Side-chain swaps in a nanobody against a bacterial PAS fold-4 domain-containing protein

The surface covered by the nanobody, on a bacterial PAS fold-4 domain-containing protein, comprised an acidic helix near the N terminus, a partly hydrophobic patch of strands, and a second helix followed by a loop bearing both positive and negative charge. All structures and binding outcomes described here were computed, and none was measured.

Target sequence: MIDEKVIEAFHIMWDSFPAPVRLIHKNKTVLAVNETAQSMGMKTEVPCFAIGTPEAHKGCMANEAITSNKAQVQHVGSEKIKYWLPVKDYPDVYVHYTITIDSAK

Starting nanobody sequence: QVQLVESGGGVVQPGRSLRLSCAASGFTFRYRPVGWYRQAPGKQRELVASIRAQGDDTNYADSVKGRFTISRDNSKNTMYLQMNSLKPEDTAVYYCAKRNPLNLSRVDYWGQGTQVTVSS

Co-folded model of the target and the binder:
């Protein structure tokens, strides 16, 4: 069962974040998207792996974040950092986003 | 406590329109997938129209496409079904539903239903 409080908290904390952020259930269902993600056309109640390319989903650290209850961080090339964040007291969900670092070259 | 209260049903002639409303309370309406279902006499309850938790992504049964429009007003915690060009086969009890976000084939809560009857 999904505690709707975690969805409300997600929006409170992440709606103003300037990159797309998703709240995802351990079964890989997208439960919520922040305002940035919504403006980009990202949907809720879809599998998280239905978004992007197969290469973008390789090396997913979601299971490690859930089982360890610790943030997982993955550098992809020199320009991207992916995050999978467990949510305190909500072991069935995680927050996922990617930060793109501006490269001078 | 979850409540879903339908209104707007009635008896109308074929070709006419009705607008159903569903007032929701006891959950965070704006963050929840919701839908309209109907059950005709002797038939199973079927999905008529649905809308996702976020965005305006809607789906319709083939039998109502182009005639029915689902919408939601999150500021009023209300979902609507505009039913145009009604046909006798649209006669049913219409239910609003709070859908399961992990499995959209499941409904977590049903409203009490409102009768729609289309007859000459």
């Amino acid at each position: 069962m999904i505690d709707e409080k975690v969805i409300e908290a997600f929006h409170i904390m992440w709606d103003s974040f300037p990159a797309p952020v998703r709240l995802i259930h351990k079964n890989k269902t997208v439960l919520a998207v922040n305002e940035t993600a919504q403006s980009m056309g990202m949907k809720t109640e879809v599998p998280c792996f239905a978004i992007g390319t197969p290469e973008a989903h390789k090396g997913c650290m979601a299971n490690e974040a859930i089982t360890s209850n610790k943030a997982q961080v993955q550098h992809v090339g020199s320009e991207k950092i992916k995050y999978w964040l467990p949510v305190k007291d909500y072991p069935d969900v995680y927050v996922h986003y990617t930060i793109t670092i501006d490269s001078a070259k | 406590q979850v409540q879903l209260v339908e209104s707007g049903g009635g008896v109308v002639q074929p070709g006419r329109s009705l607008r159903l409303s569903c007032a929701a309370s006891g959950f965070t309406f704006r963050y929840r997938p919701v839908g309209w279902y109907r059950q005709a006499p002797g038939k199973q309850r079927e999905l008529v129209a649905s809308i996702r938790a976020q965005g305006d992504d809607t789906n319709y049964a083939d039998s109502v496409k182009g005639r029915f429009t689902i919408s939601r007003d999150n500021s009023k915690n209300t979902m609507y079904l505009q039913m145009n060009s009604l046909k006798p086969e649209d006669t049913a009890v219409y239910y609003c539903a709070k859908r399961n976000p992990l499995n959209l084939s499941r409904v977590d809560y049903w409203g009490q239903g409102t009768q729609v009857t289309v007859s000459s």

Residues were numbered sequentially along each chain, without an antibody scheme. At the start, the binder's CDR1 lay against target Glu4, Ile7, Glu8 and His11. CDR2 reached target Val33, Gln38 and the loop from Lys43 to Glu45, while CDR3 rested on target Ile2, His25, Thr29 and Glu45. Each variant was made from, and compared with, the best design so far, called the incumbent.

1. T28R was predicted to be harmless, ranking about level with the starting design. In CDR1, Thr28 had packed against target Glu8 and hydrogen-bonded to it. Arginine formed a salt bridge there, added packing against target Glu4 and kept the backbone hydrogen bond to that residue. Exchanging one polar contact for another apparently offered little net gain, and the swap was not kept.

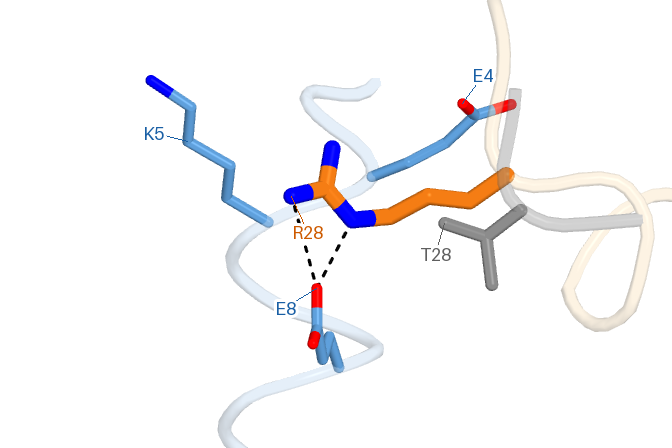
T28R beside target Glu4 and Glu8, with the old side chain in gray, the new one in orange and target residues in blue. Only one of the repeated predictions is pictured each time, with dashes for its possible hydrogen bonds; the description keeps to bonds found in a majority of the models.

2. Y31T gave a poorer predicted binder. The CDR1 tyrosine had lain across target Ile7, Glu8 and His11, whereas threonine reached only Ile7. A short, branched side chain probably could not cover neighboring turns of the helix as the aromatic ring had.

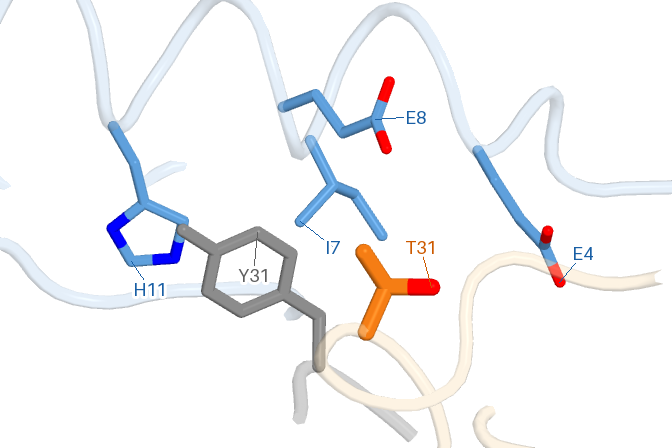
Y31T with target Glu4, Ile7, Glu8 and His11.

3. Y31K+L102H ranked far worse. The swaps replaced both the ring on the target helix and the CDR3 leucine that had rested on target Ile2, His25 and Thr29. The binder could not be placed reliably, so no new contacts could be assigned. Making two packing residues more polar was a plausible cause, but their shares could not be separated.

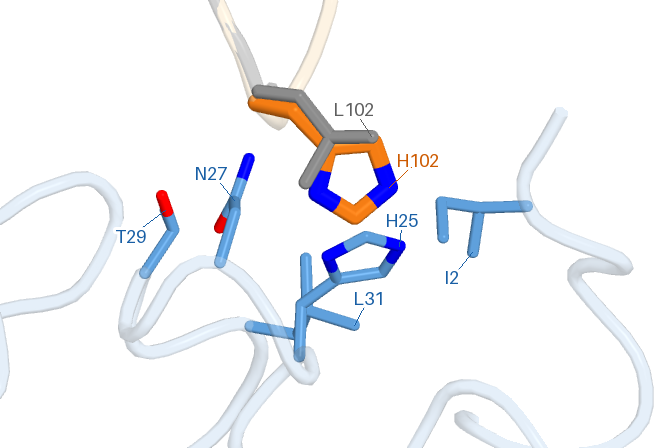
L102H laid onto the earlier design's pose, near target Ile2, His25, Thr29 and Leu31.

4. R32Y was predicted to be helpful, and this variant became the incumbent. Arg32 in CDR1 had formed a salt bridge with target Glu4, and tyrosine instead hydrogen-bonded to that glutamate and packed against it. Binder Thr28 and Tyr31 also gained contacts with Glu4, although Thr28 let go of target Glu8 and binder Lys98 lost its salt bridge to Glu4. The result suggested that a ring with a polar tip suited this part of the acidic helix better than a complementary charge.

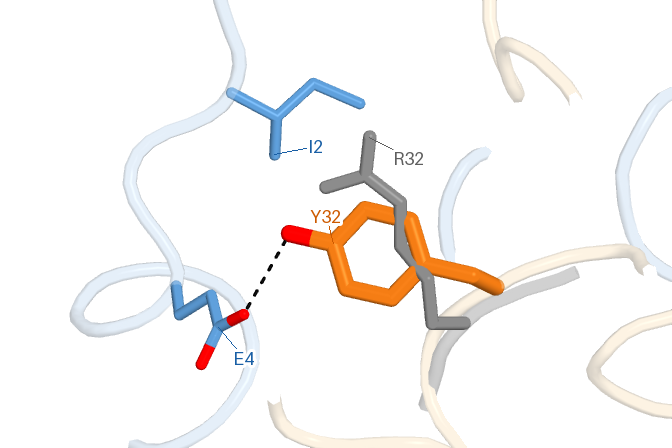
R32Y next to target Ile2 and Glu4.

5. Q54G was inferior by the score to the new incumbent. Gln54 in CDR2 had hydrogen-bonded to target Gln38 and the Val33 backbone, packed against Val33 and Thr44, and bonded to Thr44 through its own backbone. Glycine made only a backbone hydrogen bond to Gln38. The long amide side chain had seemingly tied CDR2 to a place where a target strand, helix and loop met.

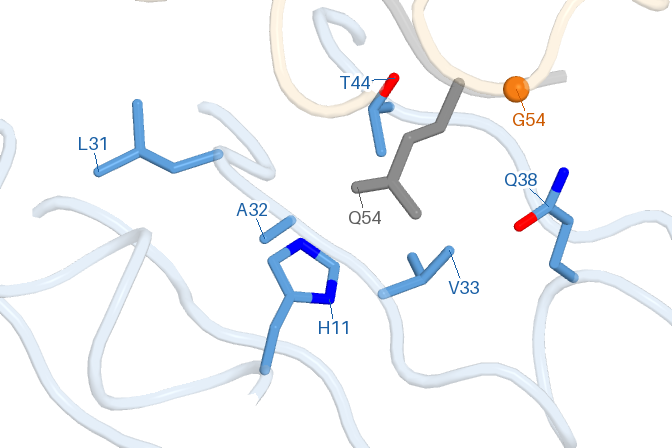
Q54G among target His11, Val33, Gln38 and Thr44.

6. P33S+G55L left the ranking about unchanged and was not carried forward. Serine in CDR1 only grazed target Glu45, against which the proline had packed. In CDR2, leucine settled against target Lys43, where glycine had made little contact. A loss may have offset a gain, or both swaps may have mattered little.

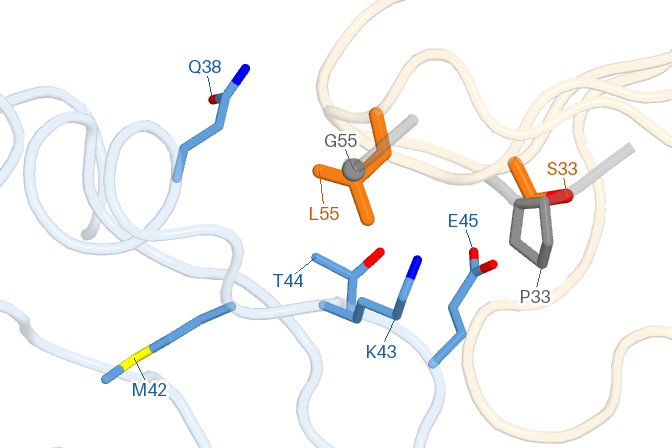
P33S+G55L with target Gln38 and the loop from Met42 to Glu45.

7. Q54K was expected to hurt badly. Lysine lay against target Gln38 but reproduced none of the glutamine's hydrogen bonds, and binder Arg52 and Asp57 both lost their packing against target Lys43. An amide can donate and accept hydrogen bonds, whereas a charged amine can only donate. That difference, perhaps with the extra positive charge near Lys43, may have unsettled CDR2.

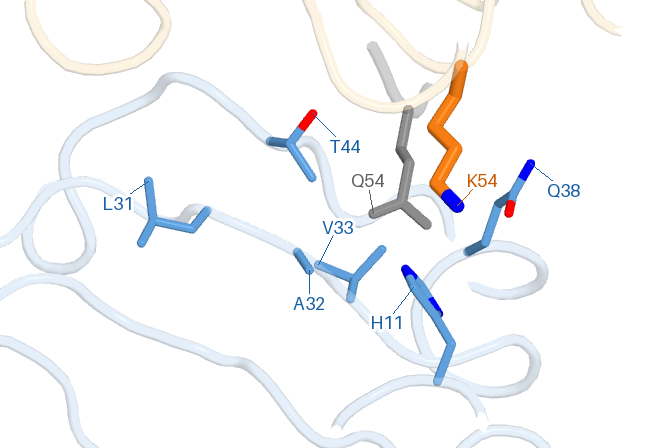
Q54K with target Val33, Gln38 and Thr44.

8. L104R ranked worse. The CDR3 leucine had packed against target Glu45. Despite its opposite charge, arginine formed no salt bridge with the glutamate and hydrogen-bonded to its backbone instead. Nonpolar contact with the carbon portion of Glu45 appeared to be worth more than this new bond.

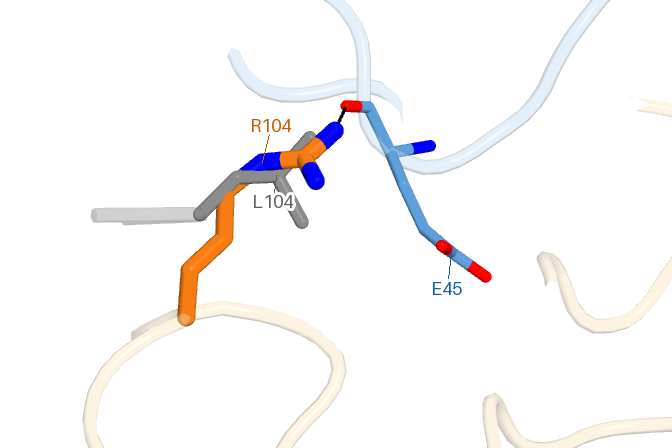
L104R beside target Glu45.

9. D57Y produced a much poorer predicted binder. In the incumbent, Asp57 of CDR2 both packed against target Lys43 and formed a salt bridge with it, while tyrosine found no stable partner. Binder Gln54 gained hydrogen bonds to the target backbone at Met42 and Thr44, but these apparently did not make up for the lost charge pair.

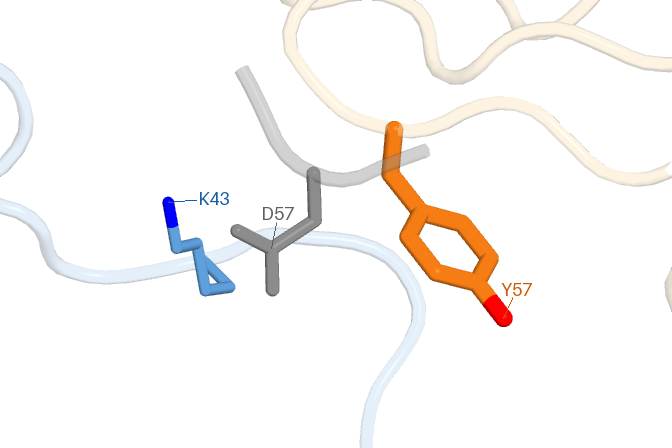
D57Y beside target Lys43.

10. P101K was neither superior nor inferior by the score, and the incumbent stood. Pro101 in CDR3 had touched only target Ile2. Lysine kept that contact, extended to target Ile7, Leu31 and Glu45, hydrogen-bonded to the Leu31 backbone and formed a salt bridge with Glu45. Meanwhile, binder Leu102 lost its packing against Leu31, as did binder Arg52 against target Lys43. Those losses, or the cost of replacing a rigid proline with a flexible residue, may have cancelled the gains.

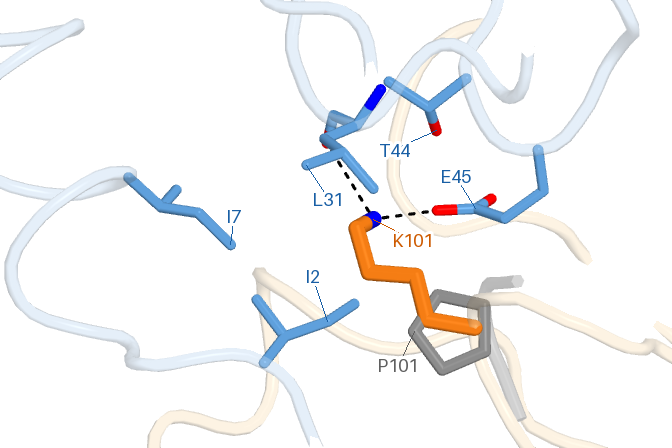
P101K among target Ile2, Ile7, Leu31 and Glu45.

11. R52K was predicted to be very harmful. Arg52 in CDR2 had hydrogen-bonded to the backbone of target Thr44 and Glu45 and lain against Lys43 despite their like charges. With lysine, no dependable binding arrangement emerged. One possibility was that lysine retained the repulsion without the compensating hydrogen bonds of the broad guanidinium group, but there were no contacts to confirm this.

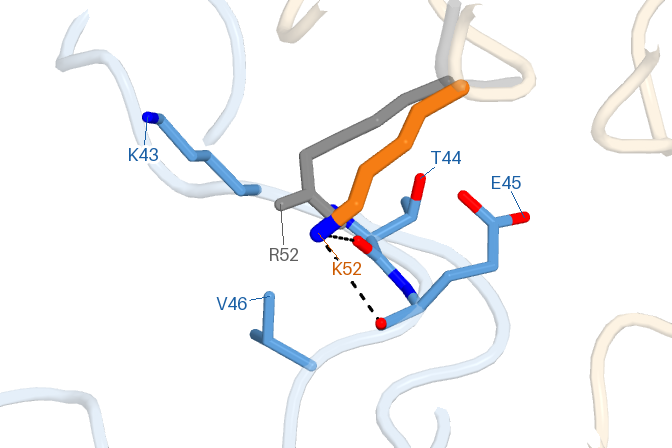
R52K along the target segment from Lys43 to Val46.

12. Y32R+R52S ranked worse than the incumbent. The restored Arg32 made only slight contact with target Glu4, and Ser52 scarcely reached target Thr44 and Glu45. Binder Gln54 also lost its hold on target Val33, although binder Arg30 gained a salt bridge with target Glu8. Removal of Tyr32 probably contributed, given variant 4, but the effect of the serine could not be isolated.

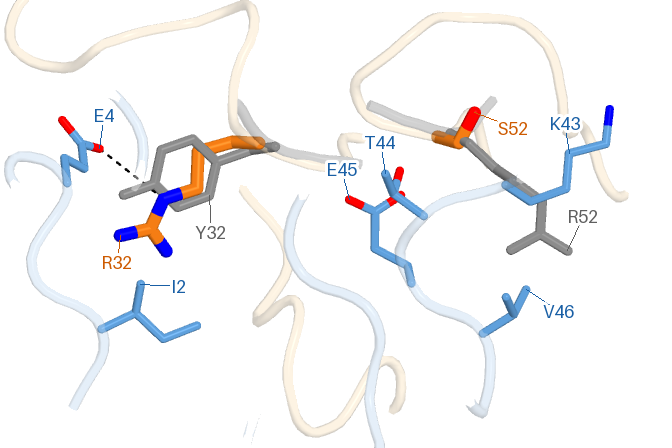
Y32R+R52S with target Glu4, Lys43, Thr44 and Glu45.

13. G55S yielded a better predicted binder and was carried forward alongside R32Y. The local contacts did not explain the gain: glycine had only brushed target Gln38, Met42 and Lys43, and serine only brushed Gln38. Elsewhere, binder Thr28 moved its hydrogen bonds from target Glu4 to Glu8, but similar shifts had occurred in variants that did not improve. Serine may have helped by restricting the flexibility of CDR2.

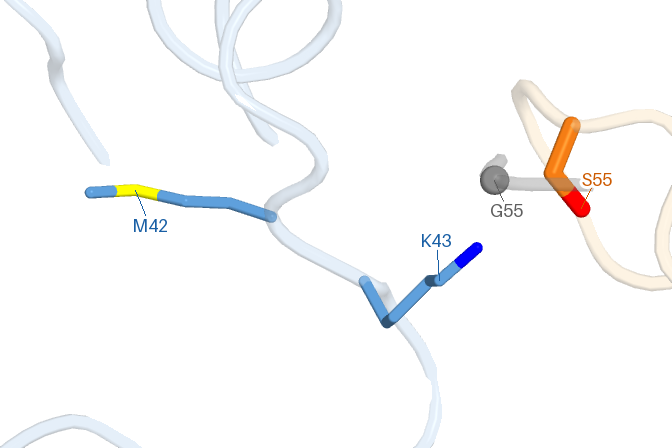
G55S near target Met42 and Lys43.

14. Q54G, now made beside Ser55, was again expected to hurt. In this incumbent the glutamine packed against target His11, Val33 and Gln38, with hydrogen bonds to His11, Gln38 and the Val33 backbone. Only the bond from its own backbone to Gln38 survived the swap, which again pointed to the value of the side chain.

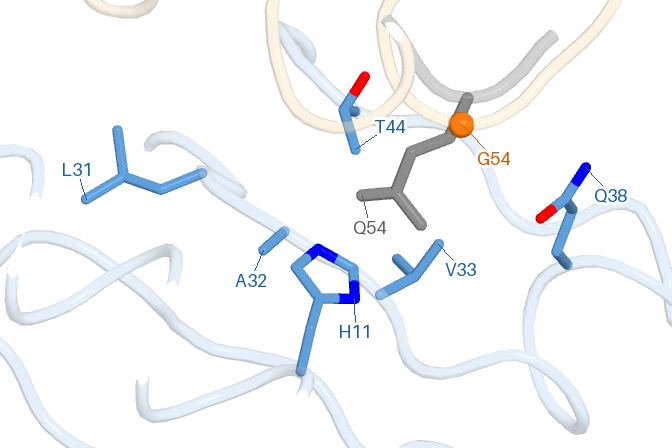
Q54G with target His11, Val33, Gln38 and Thr44.

15. R52S+A53G was superior by the score and became the incumbent. Ser52 gave up the arginine's packing against target Lys43 and its hydrogen bond to the Thr44 backbone. Gly53 kept a backbone hydrogen bond to target Glu45 but lost the alanine's contacts with Thr44. Binder Gln54 took up packing and a backbone hydrogen bond at Thr44, and binder Tyr31 gained contact with target Ile7. Smaller side chains may have let CDR2 settle differently while removing a positive charge near Lys43, though neither swap could be credited alone.

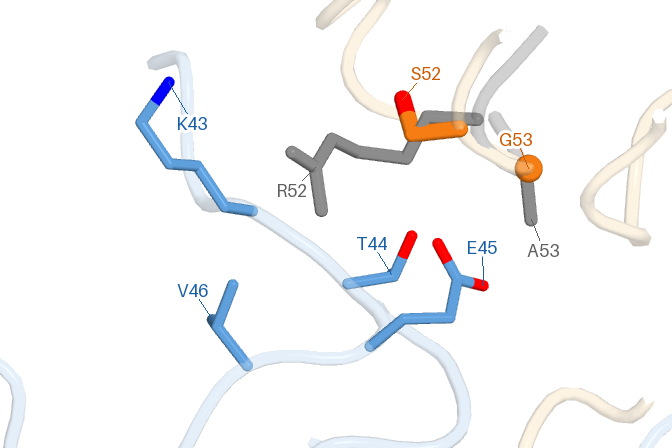
R52S+A53G beside target Lys43, Thr44, Glu45 and Val46.

16. Q54G ranked far worse in this remodelled loop. Glycine retained a backbone hydrogen bond to target Thr44, but the bonds to target Val33 and Gln38 disappeared, as did the packing against Val33 and Thr44. The penalty was larger than in variants 5 and 14, possibly because CDR2 relied more on Gln54 once Arg52 was gone, or because a second adjacent glycine made the loop too mobile.

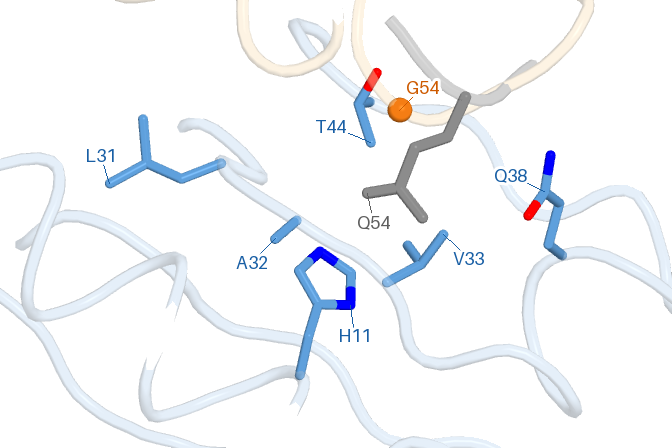
Q54G near target Val33, Gln38 and Thr44.

17. Y32R+G53A, which restored two starting residues, was predicted to be strongly harmful. Tyr32 had packed against target Glu4 and Ile7 and hydrogen-bonded to Glu8, whereas arginine offered only a salt bridge to Glu4. Ala53 kept the backbone bond to target Glu45, but neighboring Gln54 lost its backbone bond to target Thr44. Both swaps may have contributed. As in variant 12, Ser52 fared poorly in the company of Arg32 and Ala53.

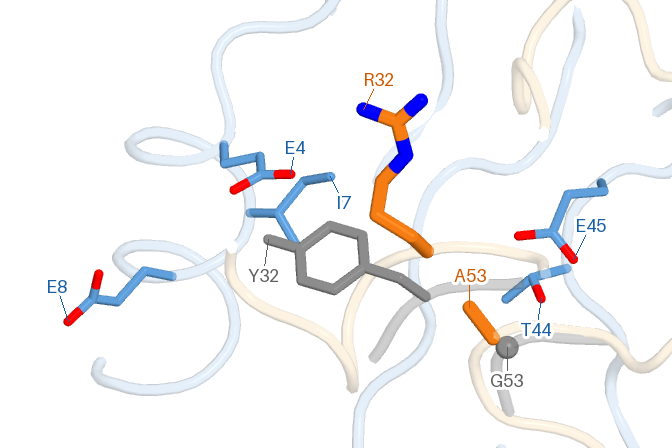
Y32R+G53A with target Glu4, Ile7, Glu8, Thr44 and Glu45.

18. Q54T+S55W was far inferior by the score. Threonine contacted target His11 in place of the glutamine's partners Val33, Gln38 and Thr44. Whereas Ser55 had come to rest against target Lys43, tryptophan spread over target His11, Asp15, Glu35 and Gln38 and hydrogen-bonded to the Val33 backbone. The binder shifted on the target, and its Tyr32 lost contacts with target Ile7 and Glu8. The broad new contact apparently did not repay the disruption of both loops, though the two swaps were not tested separately.

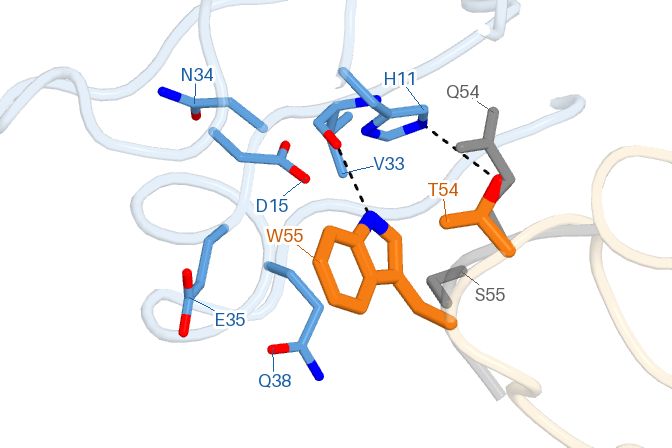
Q54T+S55W with the old binder laid onto the new pose, near target His11, Asp15, Val33, Glu35 and Gln38.

The best design was variant 15, which carried R32Y+R52S+A53G+G55S. It ranked far better than the starting nanobody, and its interface was predicted with confidence.

Final nanobody sequence: QVQLVESGGGVVQPGRSLRLSCAASGFTFRYYPVGWYRQAPGKQRELVASISGQSDDTNYADSVKGRFTISRDNSKNTMYLQMNSLKPEDTAVYYCAKRNPLNLSRVDYWGQGTQVTVSS

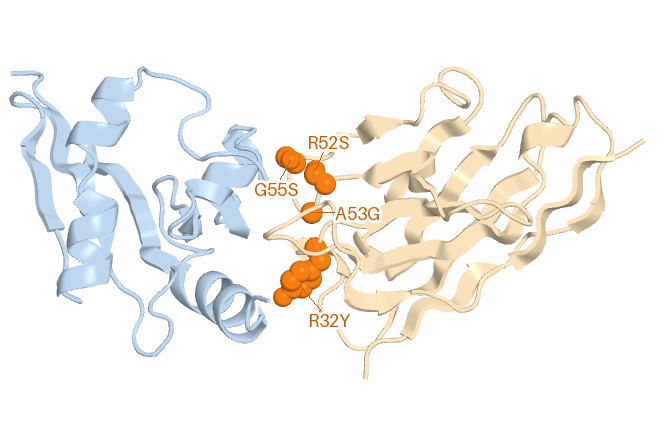
The whole final complex, with the target in pale blue, the binder in pale orange and the side chains that differ from the start as orange spheres.

On the target's acidic helix, the predictions favored aromatic side chains with polar tips: binder Tyr31 across target Ile7, Glu8 and His11, and binder Tyr32 against Glu4, Ile7 and Glu8. In CDR2 they favored the long, neutral amide of Gln54 for target Val33, Gln38 and Thr44, and the negative charge of Asp57 for target Lys43. Small residues around the glutamine ranked best, with Ser52 and Gly53 supported only as a pair and serine preferred to glycine at 55. In CDR3, leucine was preferred to arginine at 104, against target Glu45, while Leu102 covered the target strands but was never varied alone.

The predictions disfavored shortening Tyr31, replacing Gln54 with glycine or lysine, putting lysine at binder position 52, and trading Asp57 for a bulky ring. They also gave no support to adding positive charge simply because the target surface was rich in glutamate: it made little difference at binder positions 28 and 101, and ranked worse than an uncharged packing side chain at 32 and 104.